The target was a carrier domain-containing protein from Lachnospiraceae.

Target sequence: MEQKEIKDMIKEIVCMISGKKMEIVDDMSLFKYINALDAVYVVMEIEKRTGKNLSGKFKNKSDVMTVNGLTKLLL

Starting nanobody (VHH), numbered sequentially along the chain: QVQLQESGGGLVQPGGSLRLSCAASGSISSLAIIGWYRQDPGKGRELVALIFDDGATLYAGSVKGRFTISRDNAKNTVYLEMSSLKPEDTAVYYCNAVRRLSRDRAEEFWGQGTQVTVSS

A model of the two together, with the target as the first chain:
Amino acid sequence: MEQKEIKDMIKEIVCMISGKKMEIVDDMSLFKYINALDAVYVVMEIEKRTGKNLSGKFKNKSDVMTVNGLTKLLL
Amino acid sequence: QVQLQESGGGLVQPGGSLRLSCAASGSISSLAIIGWYRQDPGKGRELVALIFDDGATLYAGSVKGRFTISRDNAKNTVYLEMSSLKPEDTAVYYCNAVRRLSRDRAEEFWGQGTQVTVSS
């Protein structure tokens, strides 16, 4: 997947999981938009769609929970 | 199934310190995220701090540098050390935890909340 497609997918998932339409800023913490439970579901849905395992990928990068941060993990 | 119980709230003067504790009825080592939220009257719950299962932490900008979240897996307890407290920190503070049950299921748990009041 290309970078733009990944960013668009992440934003779609965040809006779907939260049940809200939102303008998501690519470097903004997703926790400005969603709570911890939603964030876990966002990660799980990304894993489902991409087949990638993101478990343990946050260990040294707690700020990875942005659209840009997740996109880098998926490239 | 996991029960969370907060303690350590109270009345404190501006500039003061408090330590909140969140005791869990089960092991916290299996929880994906544990954290603290707070709620002002008339507002939704606001993120304060999170700690992840790998030990990484995240803070709201308004508390960064003043609050520290930590966990003690042996005691099944998460702490929020609050210093340089301001009147705007006045809120009910809630412990929240998220457990991943499977590839497709997660669940969350909330404590009952503890009141923190910062006033002259």

All structures were generated by models, and the effects on binding were predicted from those interfaces rather than measured.

The first step, A106H in the binder's CDR3, caused a large decrease in predicted affinity. Ala106 had rested against target Tyr41 and formed a hydrogen bond to it through its backbone, whereas the histidine variant could not be placed on the target with confidence. A methyl side chain allows a close approach to the target helix, which the larger, polar imidazole may have disturbed. The starting nanobody remained the best design so far.

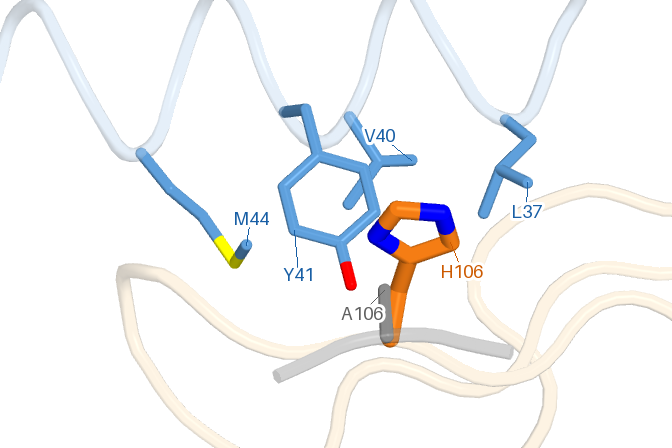
A106H, laid onto the earlier design's pose near target Leu37, Val40, Tyr41 and Met44, with the old side chain in gray, the new one in orange and the target's residues in blue. Throughout, dashed lines are the polar contacts of just the one model drawn; the text counts only contacts that most of the models share.

L50N, in CDR2, left predicted affinity essentially unchanged. Leu50 had packed against target Phe31, a ring that the polar asparagine only grazed. Nearby, binder Phe52 gained contacts with target Phe58 and Met65, and binder Asp54 with target Gly56, while binder Thr57 lost its backbone hydrogen bond to target Ser62. These gains and losses may have balanced, and the substitution was not kept.

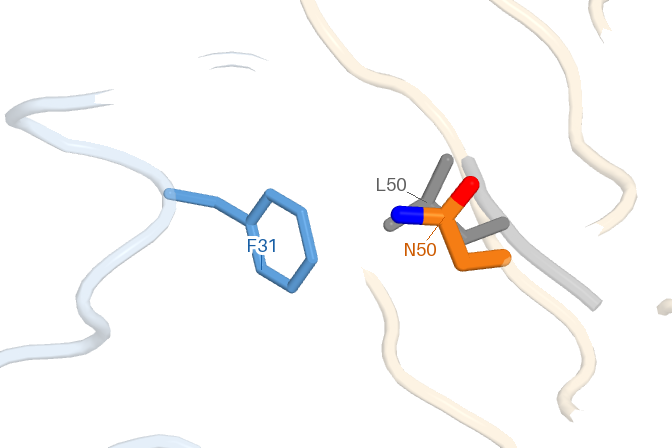
L50N beside target Phe31.

With R100W in CDR3, the nanobody underperformed in silico. Arg100 had both packed against target Met44 and formed a salt bridge with target Glu47. Tryptophan preserved the Met44 contact and added one with target Val40, but could not pair with the carboxylate. Binder Thr57 again lost its bond to target Ser62, although that had been tolerated in the previous step. The missing charge was therefore the likelier cause, and arginine was retained.

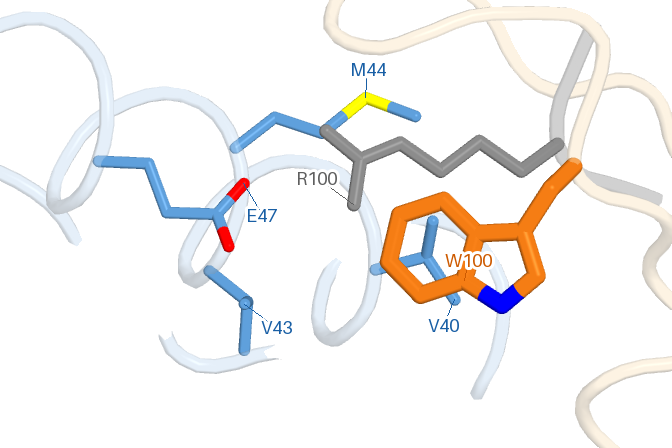
R100W with target Val40, Val43, Met44 and Glu47.

The CDR2 pair F52Y/T57N performed on a par with the starting design in silico. Where Phe52 had leaned on target Phe31, tyrosine lay against target Phe58 and Met65, and Asn57 had no persistent contact to replace the threonine's bond to target Ser62. Binder Asp54 gained packing on target Gly56 and Phe58 and a hydrogen bond to the latter's backbone. The loop appeared to have traded contacts without net benefit, and neither substitution was carried forward.

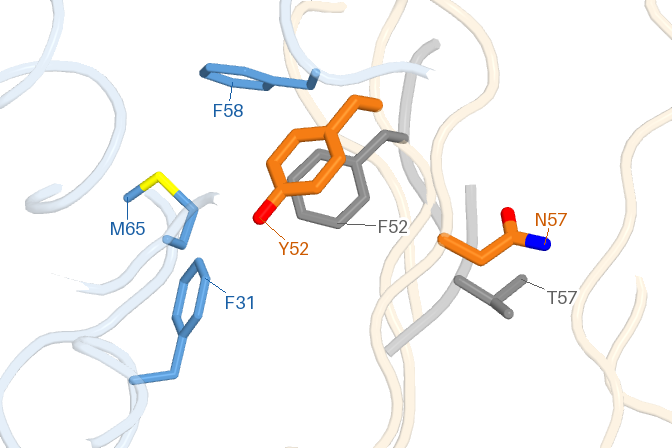
F52Y/T57N with target Phe31, Phe58 and Met65.

L50Y/D54T, also in CDR2, made no appreciable difference to predicted affinity. Tyr50 touched target Ala36 in place of Phe31. Thr54 packed against target Phe58 and Lys59 but lacked the hydrogen bond that aspartate had made to the Lys59 backbone. Binder Phe52 shifted from target Phe31 to Phe58, and binder Ile33 lost its contacts with target Ala36 and Val40. The new packing may have offset these losses, but the starting design stayed in place.

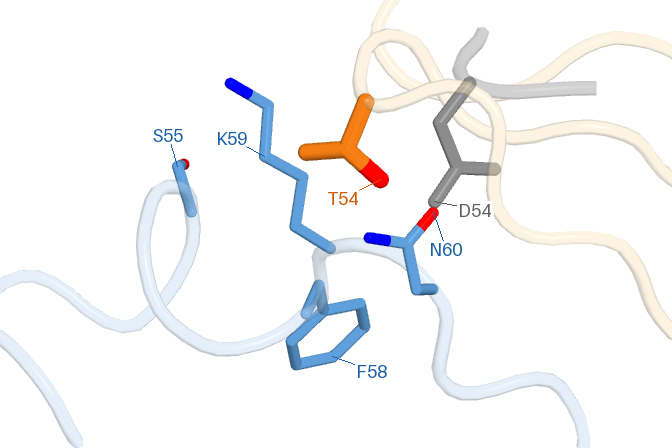
D54T with target Ser55, Phe58, Lys59 and Asn60.

The variant F52W/R105Y was expected to be a stronger binder and became the best design so far. Trp52 in CDR2 packed on target Phe31, as phenylalanine had, while Tyr105 in CDR3 was as marginally involved with target Tyr41 and Met44 as arginine had been. Binder Ala56 gained a contact with target Phe58, and the bond from binder Thr57 to target Ser62 disappeared. The broader indole plausibly covered more nonpolar surface, but the two substitutions were never tested separately, so neither could be given the credit.

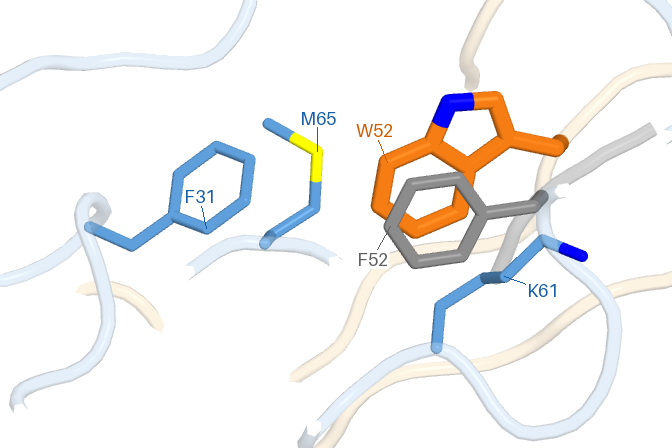
F52W with target Phe31, Lys61 and Met65.

Predicted affinity fell sharply with S102T/A106V in CDR3. Ser102 had only brushed target Met44, whereas Ala106 had supplied the packing and backbone bond to target Tyr41. The variant yielded no reliable binding mode. A branched side chain at 106 might have hindered the approach to Tyr41, consistent with the cost of histidine there, although a contribution from Thr102 could not be excluded. Both substitutions were discarded.

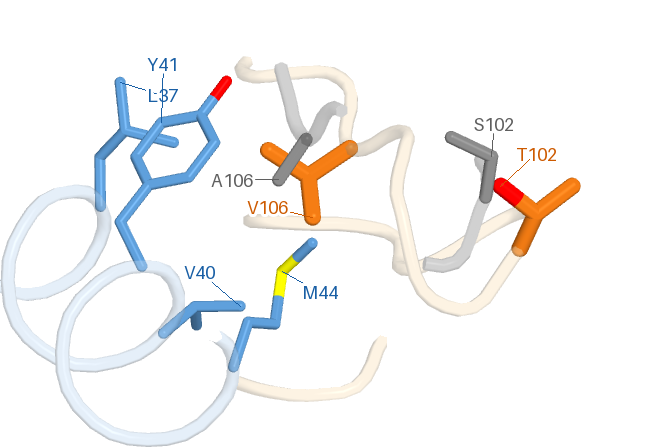
S102T/A106V with target Leu37, Val40, Tyr41 and Met44.

T57H/V98Y underperformed the best design so far by a wide margin in silico. Thr57 in CDR2 had no lasting target contact by this stage, but Val98 in CDR3 had nestled against target Ala36, Leu37 and Val40. No trustworthy complex emerged for the variant, which was dropped. A tyrosine ring could well have crowded a patch suited to a compact aliphatic side chain, though its effect was not separated from that of His57.

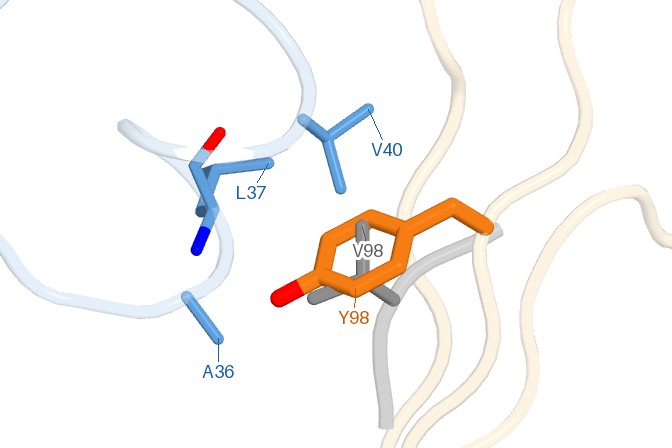
V98Y with target Ala36, Leu37 and Val40.

V98A/A106P was expected to be a much weaker binder and was also rejected. Its position on the target was uncertain, so only the former contacts offered guidance. Alanine at 98 would have presented less surface to target Ala36, Leu37 and Val40. Proline at 106 would have constrained the backbone and removed its amide hydrogen, at a residue whose backbone had bonded to target Tyr41. Either change might have unseated CDR3.

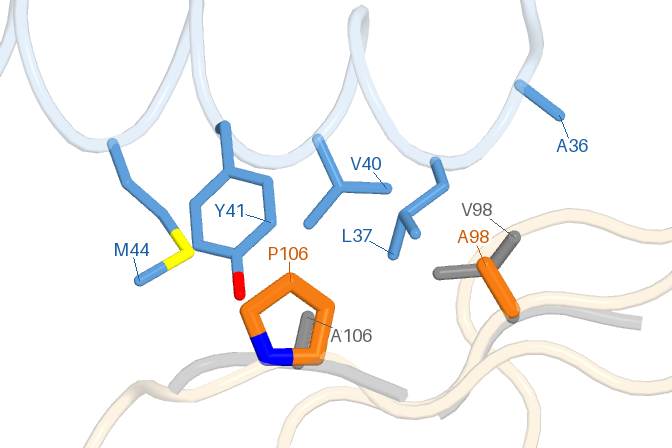
V98A/A106P with target Ala36, Leu37, Val40, Tyr41 and Met44.

The single substitution A56G in CDR2 increased predicted affinity and was carried forward. Ala56 had packed against target Phe58 and Lys59, which glycine scarcely reached, while binder Trp52 exchanged its contact with target Phe31 for one with target Phe58. Removing the methyl group may have made room for the indole or allowed the loop a more favorable turn. Giving up a small direct contact thus seemed to benefit a larger neighbor.

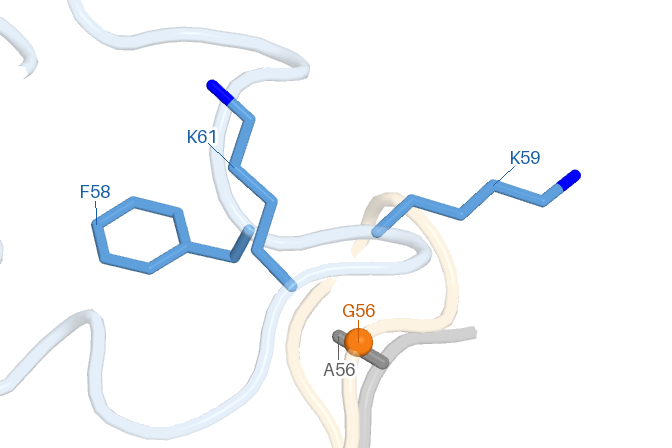
A56G with target Phe58, Lys59 and Lys61.

N96K/R100S, in CDR3, produced a steep decrease in predicted affinity. Asn96 had been only loosely associated with target Ala36, while Arg100 had packed on target Met44 and paired with Glu47. The variant had no well-defined bound arrangement. Serine lacked both the reach and the charge of arginine, and Lys96 may have brought an unpaired charge close to a nonpolar surface. Their shares of the loss were unresolved, and neither was kept.

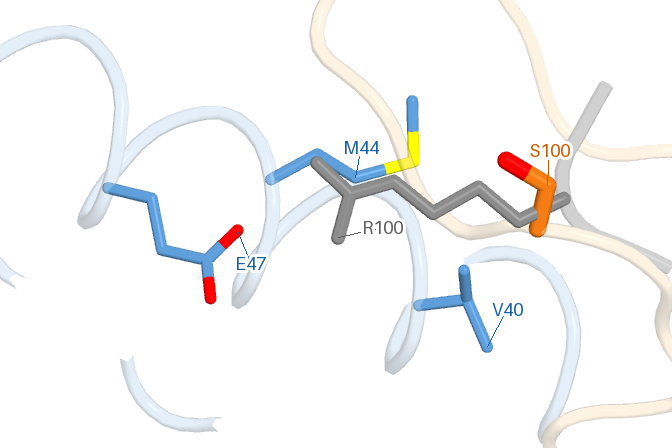
R100S, laid onto the earlier design's pose, with target Val40, Met44 and Glu47.

The CDR2 variant D53G/L58F outperformed the best design so far in silico and replaced it. Neither aspartate nor glycine at 53 held a steady target contact, and binder Phe58 packed against target Phe31, as leucine had. The new contacts appeared at neighboring positions: binder Trp52 reached target Ala39, and the backbone of binder Thr57 formed hydrogen bonds with the backbones of target Lys61 and Asp63. Greater freedom at 53, aromatic packing at 58, or both may have settled CDR2 against the target loop.

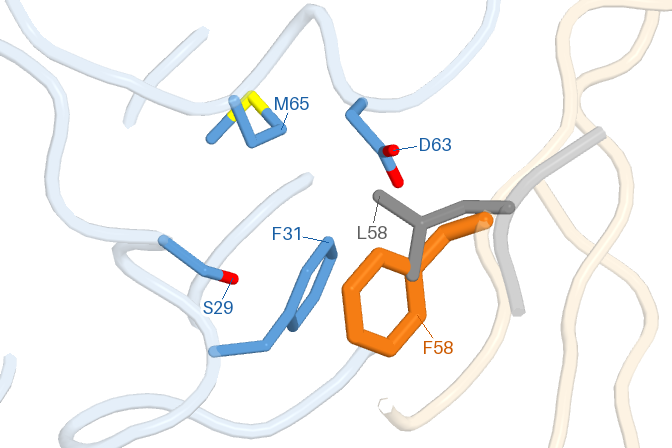
L58F with target Ser29, Phe31, Asp63 and Met65.

D104G/A106I, in CDR3, was expected to be a weaker binder. Asp104 had formed a salt bridge with target Lys48, whereas glycine merely skimmed target Tyr41 and Met44. Ile106 packed against target Leu37, Val40, Tyr41 and Met44, but the backbone bond to Tyr41 was gone. A larger side chain could therefore be accommodated at 106 in this variant, yet its extra packing apparently did not repay the lost polar interactions. The pair was not adopted.

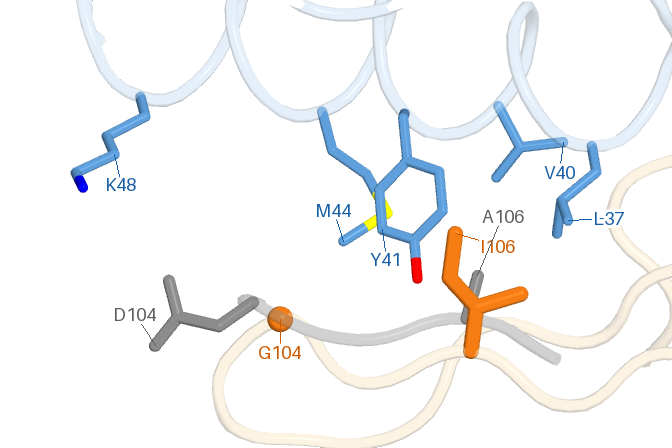
D104G/A106I with target Leu37, Val40, Tyr41, Met44 and Lys48.

For Y105V/A106Y, predicted affinity decreased greatly. Val105 remained peripheral, lightly touching target Tyr41 and no longer Met44. Tyr106 kept the backbone bond to target Tyr41 and extended its packing to target Val40 and Met44, but binder Arg100 lost both its Met44 contact and its salt bridge with target Glu47. The new ring may have displaced the arginine, although Val105 could also have altered the loop. The best design so far was unchanged.

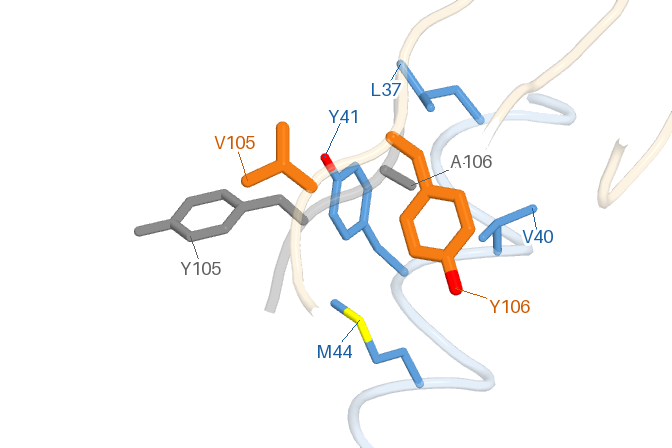
Y105V/A106Y with target Leu37, Val40, Tyr41 and Met44.

D54Y/E107L underperformed in silico and was set aside. By then, Asp54 in CDR2 was hydrogen-bonded to the backbone of target Gly56, Lys57, Phe58 and Lys59, a setting well suited to a small carboxylate. Tyrosine replaced this network with packing on target Ser55 and Gly56. Position 107 in CDR3 made only glancing contact with target Leu37 before and after. Binder Trp52 gained a contact with target Val40, and binder Gly56 a backbone bond with target Phe58, but these seemed insufficient compensation. The earlier tolerance of D54T had come when the aspartate's network was less extensive.

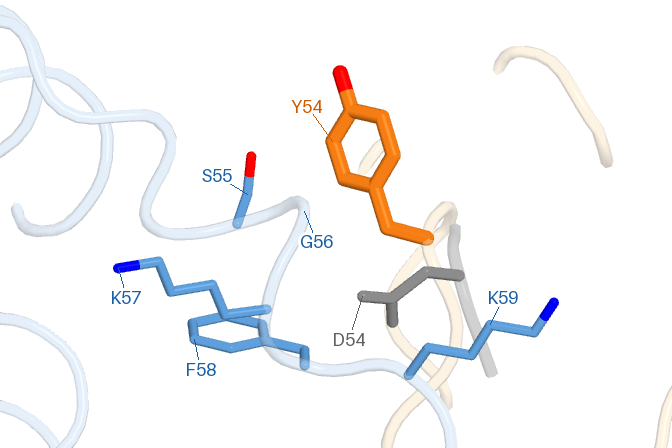
D54Y with target Ser55, Gly56, Lys57, Phe58 and Lys59.

L101I, in CDR3, had no discernible effect on predicted affinity and was not retained. Neither side chain maintained contact with the target, so exchanging one aliphatic isomer for another presumably left the interface undisturbed.

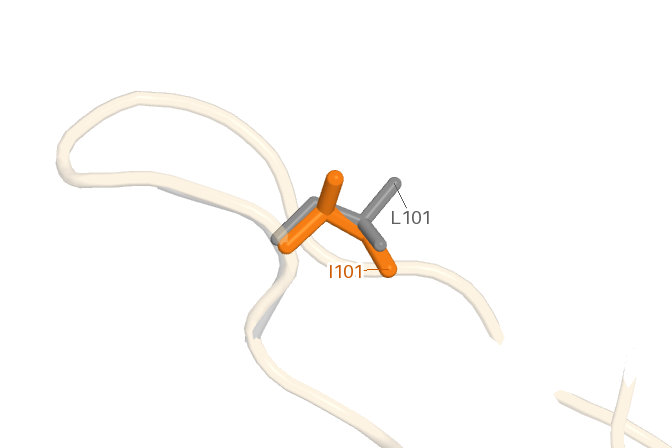
L101I, with no target residue close enough to be drawn.

The best design overall carried F52W/D53G/A56G/L58F/R105Y. It had a confidently modelled interface and was expected to be a much stronger binder than the starting nanobody.

Final sequence: QVQLQESGGGLVQPGGSLRLSCAASGSISSLAIIGWYRQDPGKGRELVALIWGDGGTFYAGSVKGRFTISRDNAKNTVYLEMSSLKPEDTAVYYCNAVRRLSRDYAEEFWGQGTQVTVSS

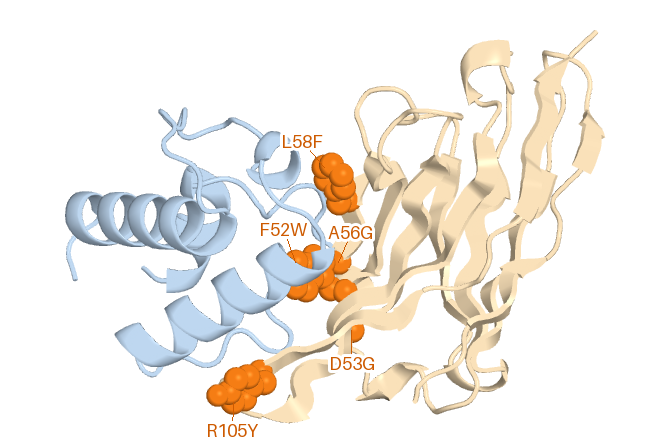
The whole final complex, with the target in pale blue, the binder in pale orange and the side chains that differ from the start as orange spheres.

Taken together, the predictions favored a binder that covered the target's nonpolar surface and secured its edges with polar interactions. In CDR3, this meant a compact Val98 against target Ala36, Leu37 and Val40, a small Ala106 with its backbone bonded to target Tyr41, and Arg100 and Asp104 paired with target Glu47 and Lys48, respectively. Binder Ile33 added packing on target Ala36 and Val40, and framework Tyr37 bonded to the Ala36 backbone. In CDR2, the favored arrangement placed a large aromatic Trp52 against target Ala39, Val43, Phe58 and Met65, and binder Phe58 against target Phe31. Glycines at 53 and 56 accompanied a close fit to the target loop, where binder Asp54 bonded to the backbone from Gly56 to Lys59, and binder Thr57 to that of Lys61 and Asp63.

Binder positions 50 and 101 tolerated the substitutions tried. The predictions argued against replacing Ala106, resizing Val98, removing the charges at 100 and 104, or putting a bulky ring at 54, although several of these inferences rested on paired substitutions. Added hydrophobic contact was generally disfavored when it came at the cost of a salt bridge or a network of backbone hydrogen bonds.